# A minibinder against a Burkholderiaceae phage protein

A tryptophan, projecting from a helix, is the most distinctive residue of this site on a phage protein from Burkholderiaceae. Near it lie aspartate-rich loops and short stretches of strand bearing leucine and valine. The binder is a helical protein of 94 residues.

Target sequence: METTITVKGQLLDGVAYDDLVHVEFEIRPASVEDQLLALEDVAADSTDEDVDKGVHEARIRLAMVVRQIVSLGTIPREKISYAWLRHWLSPDDFDVLYQKSEEARKKRRALPKAGATF

Starting binder: DDFYDALLLSPESEEDFRRAFRYFVEAFRQGEMSRKELVRRLLQLLVMYRRFRRRRGENSRESAREFLREQFRASGLAEEGFSYEDLERAMFPQ

Folding the sequences together gives this model.
Amino acid sequence: METTITVKGQLLDGVAYDDLVHVEFEIRPASVEDQLLALEDVAADSTDEDVDKGVHEARIRLAMVVRQIVSLGTIPREKISYAWLRHWLSPDDFDVLYQKSEEARKKRRALPKAGATF
Amino acid sequence: DDFYDALLLSPESEEDFRRAFRYFVEAFRQGEMSRKELVRRLLQLLVMYRRFRRRRGENSRESAREFLREQFRASGLAEEGFSYEDLERAMFPQ
């Protein structure tokens, strides 16, 4: 359905895939399902040992943002994963994605209660 | 995915990028890497190079463009049928 709020942006560094560096993205607000899937994504990553609580929380935040990506250039959505981007997404680009994620959340929250007749 | 992926993720100097570039081109020449895979590897290298230069407060786009120009010429990629302009465009999409 076309009811999902999204926000567009551009990465600073971008991500190389196939024969292009991809920078243009579209991102949507987080859902509860995104939170659950992000926990699974981090847990499935076999590079973890016992890690600091703050590091774990940062990984969850990244995994959530990655789940919220609607598109990144022409990269197939199924290729866009936490396991891949934790290595190749720059910290500056994560900050860009995070800021646009927050913008999308605010945009959704700012929608008028159109059609409310009660 | 191996030694050179690790090198690009934790580079110490520009020489690390030059070594990786030379290695990828040589692997392509020896038939160990397809043309498509070479382009992918070079683009990833250039993204990491831009990141490396930006962390040092430098103009990363101009630095990466000059690095690509230098390495493209030094490696002889034009003789292999590659276009500098195509690689530059792929690195800096507009």
């Amino acid at each position: 359905m076309e009811t999902t709020i999204t926000v567009k942006g551009q990465l600073l560094d971008g991500v190389a895939y196939d024969d292009l560096v991809h920078v243009e993205f579209e991102i949507r607000p987080a859902s509860v399902e995104d939170q659950l899937l992000a926990l699974e994504d981090v847990a499935a990553d076999s590079t973890d040992e016992d890690v600091d609580k703050g590091v774990h929380e940062a990984r969850i935040r990244l995994a959530m943002v990655v789940r919220q990506i609607v598109s990144l250039g022409t990269i197939p959505r199924e290729k866009i994963s936490y396991a891949w981007l934790r290595h190749w997404l720059s910290p500056d680009d994560f900050d860009v994605l995070y800021q646009k994620s927050e913008e999308a959340r605010k945009k959704r929250r700012a929608l008028p209660k159109a059609g409310a007749t009660f | 995915d191996d030694f050179y992926d690790a090198l690009l993720l934790s580079p110490e100097s520009e020489e690390d990028f030059r070594r990786a570039f030379r290695y990828f081109v040589e692997a392509f020449r020896q038939g160990e890497m397809s043309r498509k895979e070479l382009v992918r590897r070079l683009l990833q290298l250039l993204v990491m190079y831009r990141r490396f230069r930006r962390r040092r407060g430098e103009n990363s786009r101009e630095s990466a463009r000059e690095f690509l120009r230098e390495q493209f010429r030094a490696s002889g990629l034009a003789e292999e049928g590659f276009s500098y302009e195509d690689l530059e465009r792929a690195m800096f999409p507009q």

Nothing here has been tested at the bench: all structures and all effects on binding are computed predictions.

The binder's helix 1 rests against the target's H87 and the tryptophan, W88. Helix 3 runs across the site, while helix 5 and the tail meet the target's L20 and V21. Each round mutates the best design so far, called the baseline. Mutations always refer to the binder.

## Helix 5 and the flanking contacts

Round 1 introduces A90G in helix 5, where the alanine lies against the target's L20 and forms a backbone-to-backbone hydrogen bond with V21. In the prediction, the mutant looks like a large step backward, and no reliable binding arrangement emerges. Glycine can still form backbone hydrogen bonds, but it lacks the methyl group and loosens helices, which may undermine this contact.

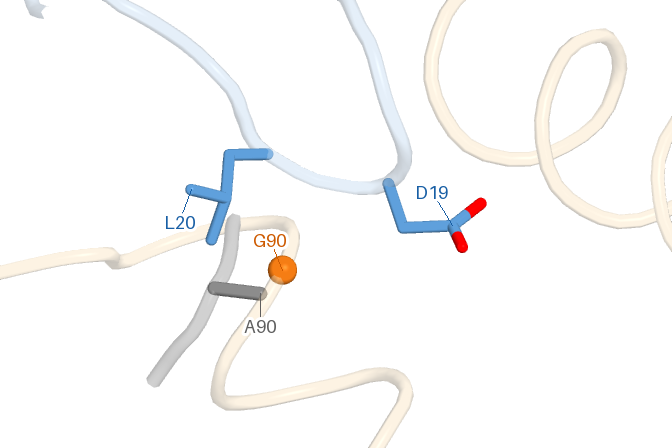
A90G near the target's D19 and L20, with the old side chain gray, the new one orange and target residues blue. The close-ups each come from a single predicted structure, whose polar contacts are dashed; a bond that most other predictions lack is treated as absent in the text.

Round 2 combines D5S with K36R. The binder's D5 rests on the target's W88, and K36 just grazes the target's D18. The binder bearing both is predicted to hold the target far less well than the baseline, and it cannot be placed with confidence. Since arginine preserves the positive charge, the shorter side chain at position 5 is a tempting explanation, but the two effects cannot be separated.

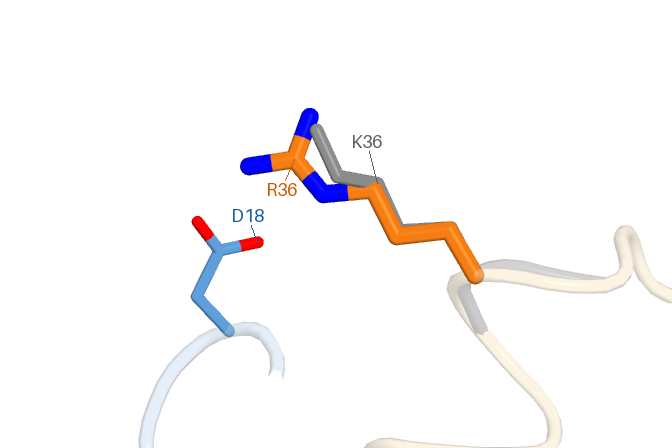
K36R beside the target's D18, with the variant superimposed on the earlier design's pose.

Round 3 tries A90L, again replacing the alanine that meets the target's L20 and V21. In predicted binding, this variant is severely impaired, and its position on the target is uncertain. Leucine may be too bulky where the two backbones approach closely. Together with the glycine result, this suggests a need for a small side chain that supports a helix.

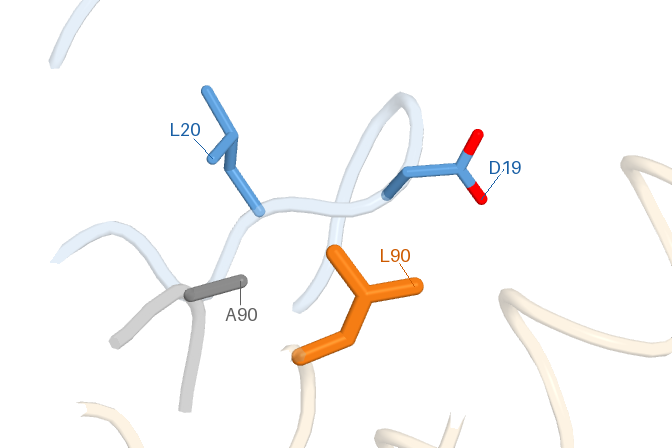
A90L near the target's D19 and L20.

Round 4 pairs R50K with P93V. R50 donates a hydrogen bond to the backbone of the target's L12, and P93, in the tail, lies on the target's V21 and V23. The pair weakens predicted binding. Lysine keeps the hydrogen bond, but valine finds no lasting contact, and the binder's A90 loses its packing against L20. These losses point toward the tail, where proline's rigidity may matter, although neither mutation is tested alone.

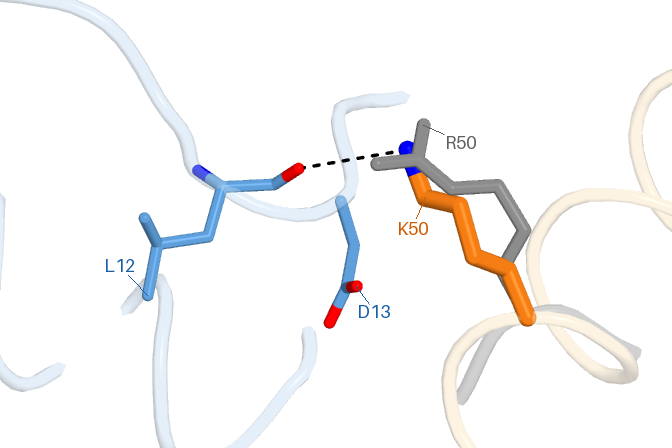
R50K beside the target's L12 and D13.

## Helix 3 and the face toward W88

Round 5 makes R51G, removing a helix 3 side chain that leans on the target's S90. The mutation appears to impair binding in the model. Glycine only brushes the target's D13, and the binder's P93 slips away from V23. The likely costs are lost packing, a less stable helix and one less positive charge near an acidic surface.

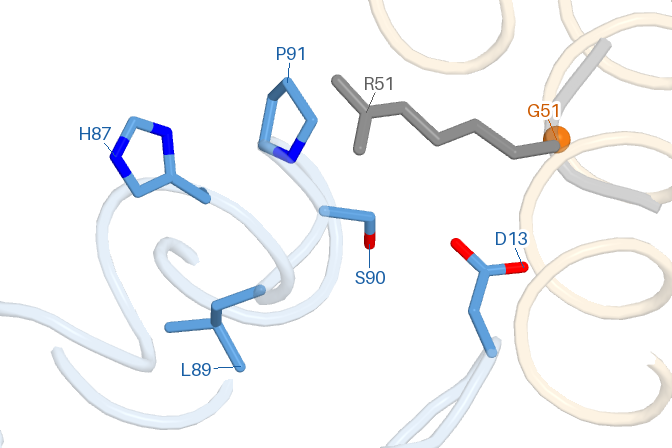
R51G with the target's D13, H87, L89, S90 and P91.

Round 6 changes neighbours in helix 3 with L43G and Q44W. L43 covers the target's D19, L20 and V21, while Q44 touches W88. Together the mutations make the design a far poorer binder in the prediction, with no dependable placement on the target. Glycine strips away a central hydrophobic side chain, and the new tryptophan may crowd the target's own. Either could be enough.

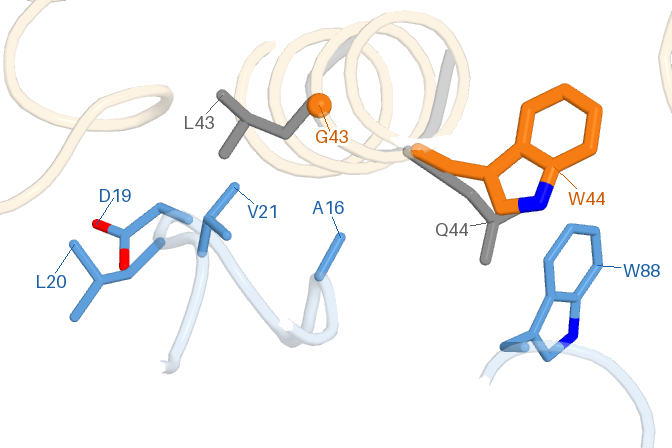
L43G and Q44W superimposed on the earlier design's pose, with the target's A16, D19, L20, V21 and W88.

Round 7 joins Q44I to R51T, replacing the residues that touch the target's W88 and S90, respectively. As modelled, this mutant is a major setback, and its docking is unresolved. Both new side chains branch at the beta carbon, which suits a helix less well, and both are shorter than those they replace. Their separate contributions are unknown.

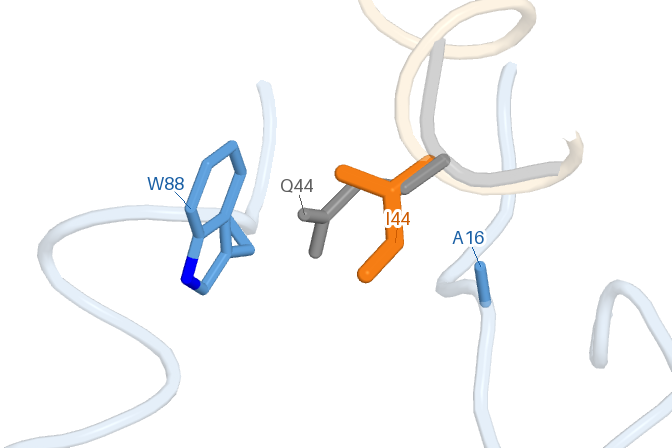
Q44I superimposed on the earlier design's pose, near the target's A16 and W88.

Round 8 brings together L9P and M91F. The binder's L9 sits against the target's H87 and W88, whereas its M91 makes only glancing contact with V21. The binder carrying this pair is expected to bind much more weakly than the baseline, and no credible complex results. Proline could distort helix 1 just where it meets the aromatic rings, though the bulkier phenylalanine may also contribute.

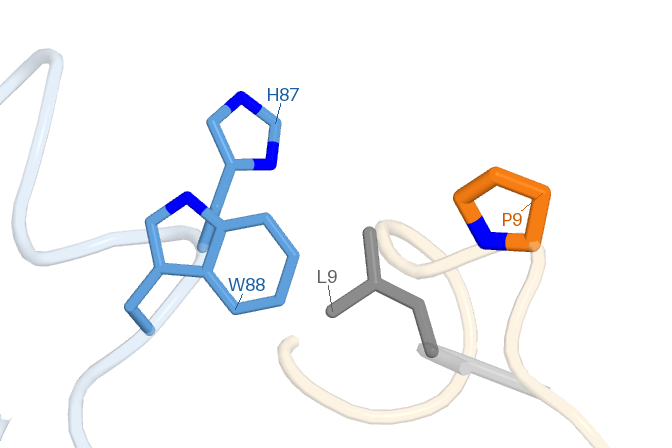
L9P superimposed on the earlier design's pose, beside the target's H87 and W88.

Round 9 tests R40A with P93S. R40 lies against the target's D18, and P93 against V21 and V23. Predicted binding is greatly impaired, and the model settles on no convincing arrangement. Alanine may be too short to reach the D18 loop, while serine gives up proline's rigidity and nonpolar surface. The damage could arise at either place.

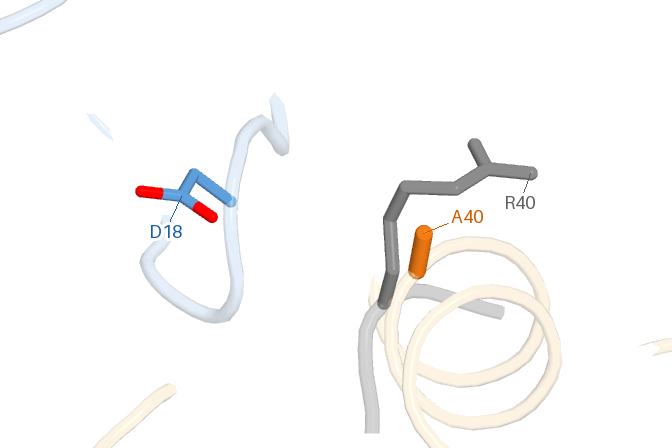
R40A near the target's D18.

Round 10 makes Q44G alone, removing the glutamine that touches the target's W88. This sharply weakens computed binding and leaves the binder without a well-defined position. Glycine probably sacrifices both packing and helix stability. Glutamine's unbranched, helix-friendly side chain may also explain why the variants containing tryptophan or isoleucine here fare badly, although those carry second mutations.

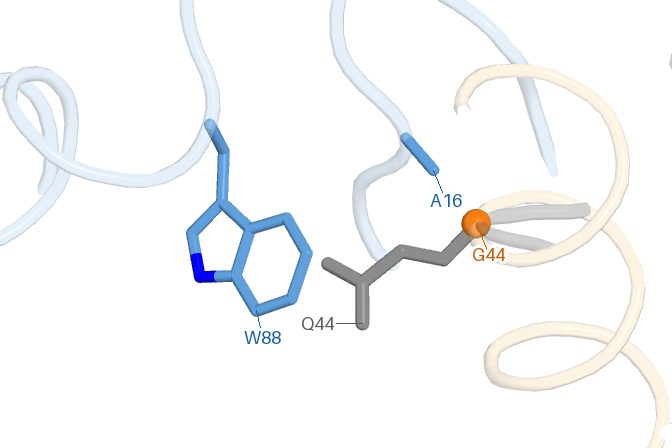
Q44G superimposed on the earlier design's pose, near the target's A16 and W88.

## The acidic loops and adjoining surface

Round 11 combines R40D and R54K. R40 meets the target's D18, and R54 forms salt bridges with the target's D13 and D92. In the model, the pair appears to impair binding severely, and no trustworthy complex is found. An aspartate at position 40 would face like charges at D18 and D19, and lysine may bridge separate carboxylates less well than arginine. Neither explanation is tested on its own.

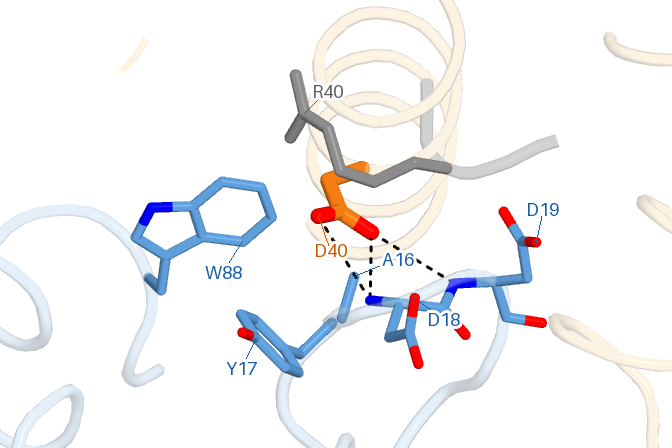
R40D with the target's A16, Y17, D18, D19 and W88.

Round 12 introduces D5E and M48K, both at residues that rest on the target's W88. These mutations make the design bind far worse by prediction, and where it would sit is unclear. Methionine offers the indole ring a flexible nonpolar surface, whereas lysine brings a charge that is costly to bury. The longer acid at position 5 may share the blame.

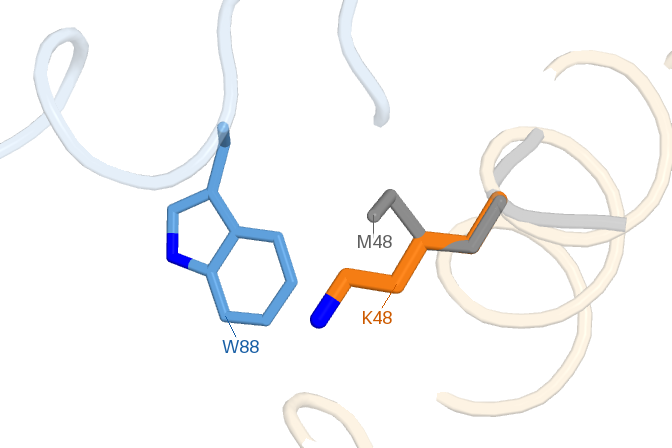
M48K superimposed on the earlier design's pose, beside the target's W88.

Round 13 makes L43D, replacing the leucine that spans the target's D19, L20 and V21. The mutant looks like a large step backward in the model, which cannot dock it reliably. Aspartate would put a charge against nonpolar side chains and next to another aspartate. This single mutation supports a need for hydrophobic packing at position 43, consistent with the earlier variant containing glycine.

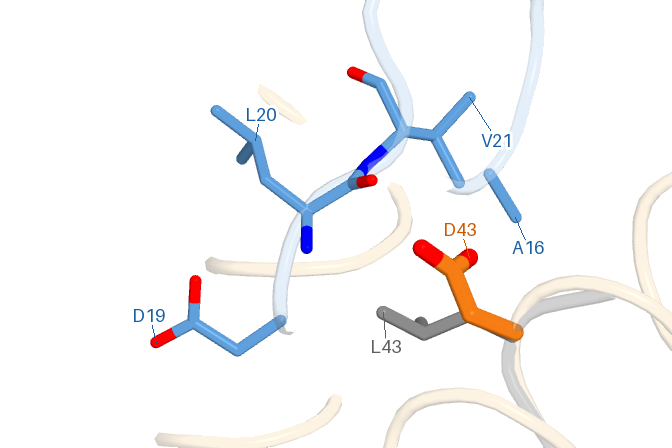
L43D superimposed on the earlier design's pose, with the target's A16, D19, L20 and V21.

Round 14 makes R40H at the arginine lying against the target's D18. The binder bearing it is predicted to hold the target far better, and it becomes the baseline. Histidine packs against the target's Y17 and hydrogen-bonds to the backbone of D18. Elsewhere, the binder's L8 now touches W88, and Q44 meets the target's A16. A compact ring that can both pack and hydrogen-bond seems to fit this loop better than a long cation. Alanine and aspartate offer no such ring.

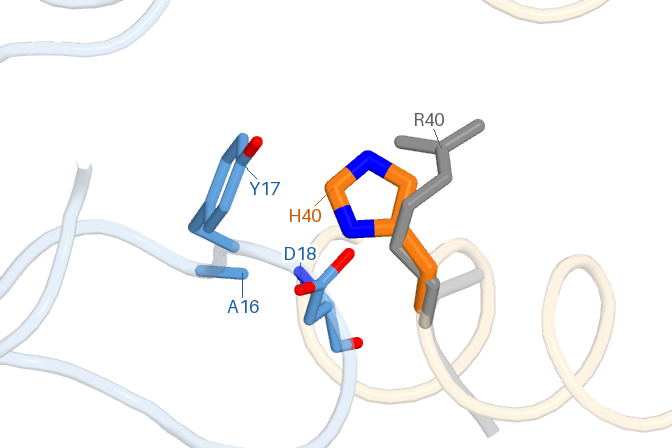
R40H with the target's A16, Y17 and D18.

## The periphery of the interface

Round 15 adds P11L in a binder loop and D16E in helix 2. Neither original residue makes a lasting contact with the target. Predicted binding is improved, and both mutations are carried forward. The new residues also make no steady contact, so the interface does not explain the gain. An effect on the binder's own fold is possible, since glutamate favours helices more than aspartate does.

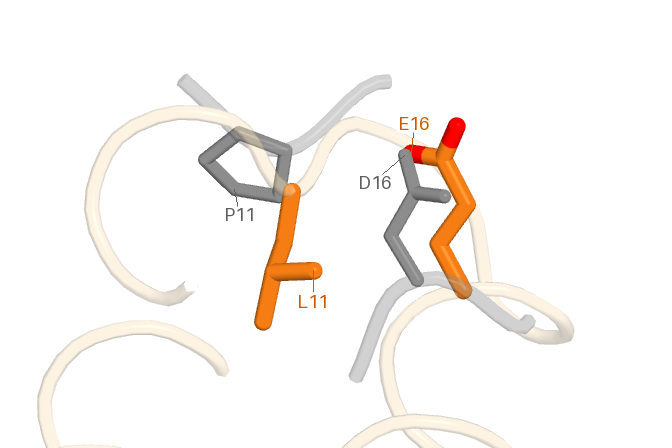
P11L and D16E, with no target residue close enough to be drawn.

Round 16 pairs K36P with A64V. In the current baseline, K36 of helix 3 forms a salt bridge with the target's D18, while A64 of helix 4 has no steady target contact. The pair strengthens predicted binding and joins the baseline. Neither new residue holds a contact with the target, so the gain comes despite losing the salt bridge. The binder's R50 now packs on D13 and moves its hydrogen bond from the backbone of L12 to that of D13. A slight reseating of helix 3 may be responsible, but neither mutation can be credited alone.

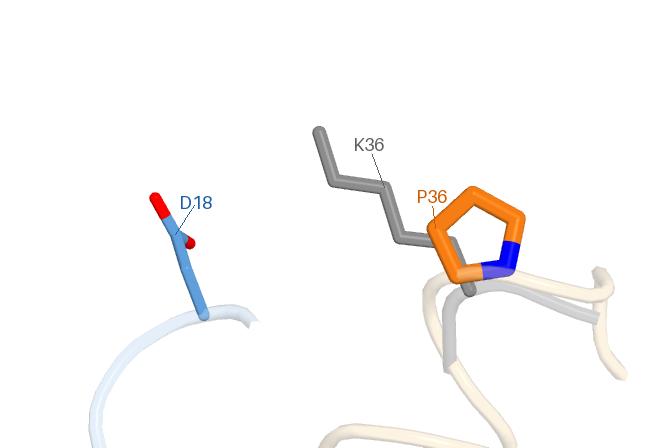
K36P near the target's D18.

Round 17 tries D5Q and L8I in helix 1, where both original residues touch the target's W88. The pair appears to impair binding in the model and is not kept. Both new residues still touch W88, and glutamine even adds a hydrogen bond to it and packs against H87. The contacts therefore do not explain the decline, although isoleucine's branching could strain the helix.

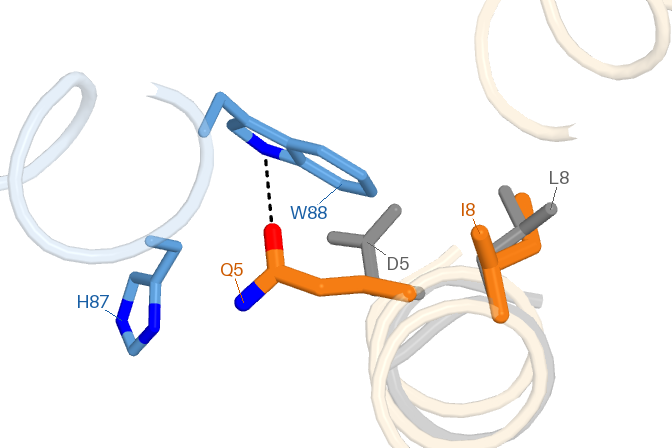
D5Q and L8I beside the target's H87 and W88.

Round 18 makes E12D and G76R, both in binder loops without steady target contacts. With these mutations, the design is predicted to bind about as well as before, and the baseline stands. The new side chains likewise engage nothing consistently, as might be expected of positions away from the binding surface.

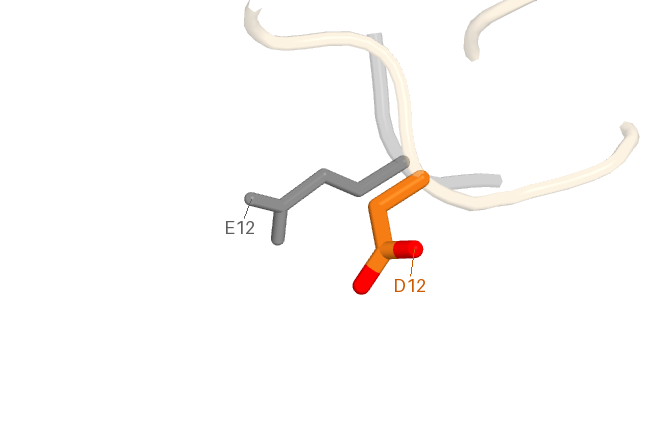
E12D, with no target residue close enough to be drawn.

## What the target asks of a binder

The best design is that of round 16, carrying P11L, D16E, K36P, R40H and A64V. Its modelled interface is confident, and its predicted binding is far better than that of the starting design.

Final binder: DDFYDALLLSLESEEEFRRAFRYFVEAFRQGEMSRPELVHRLLQLLVMYRRFRRRRGENSRESVREFLREQFRASGLAEEGFSYEDLERAMFPQ

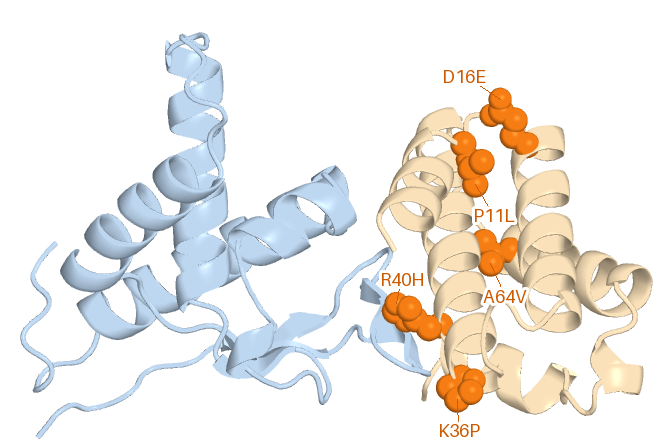
The final complex, with the target pale blue, the binder pale orange and side chains that differ from the start shown as orange spheres.

The predictions favour a binder that covers the target's W88 with mostly nonpolar side chains, here L8, L9 and M48, with D5 alongside. Every variant that changes D5 fares worse, though always with a second mutation. Over the target's L20 and V21, they favour hydrophobic packing from L43, supported by V47 and M91. A small alanine at binder position 90 accompanies the backbone hydrogen bond to V21, and proline appears useful at position 93.

At the target's A16 to D18, the clearest preference is for histidine at binder position 40, with glutamine retained at 44. The binder's R50, R51 and R54 gather around the target's D13, with R54 also bridging to D92. A positive charge is not needed opposite every aspartate, however, since the best design does without both R40 and K36.

The predictions argue against glycine at helical contact positions, bulk at position 90 and an acid at position 43. Less certainly, because the mutations come in pairs, they disfavour an acid at 40, lysine at 48 and proline at 9. Added contacts alone do not guarantee better predicted binding, so each side chain should suit both the target surface it faces and the helix that carries it.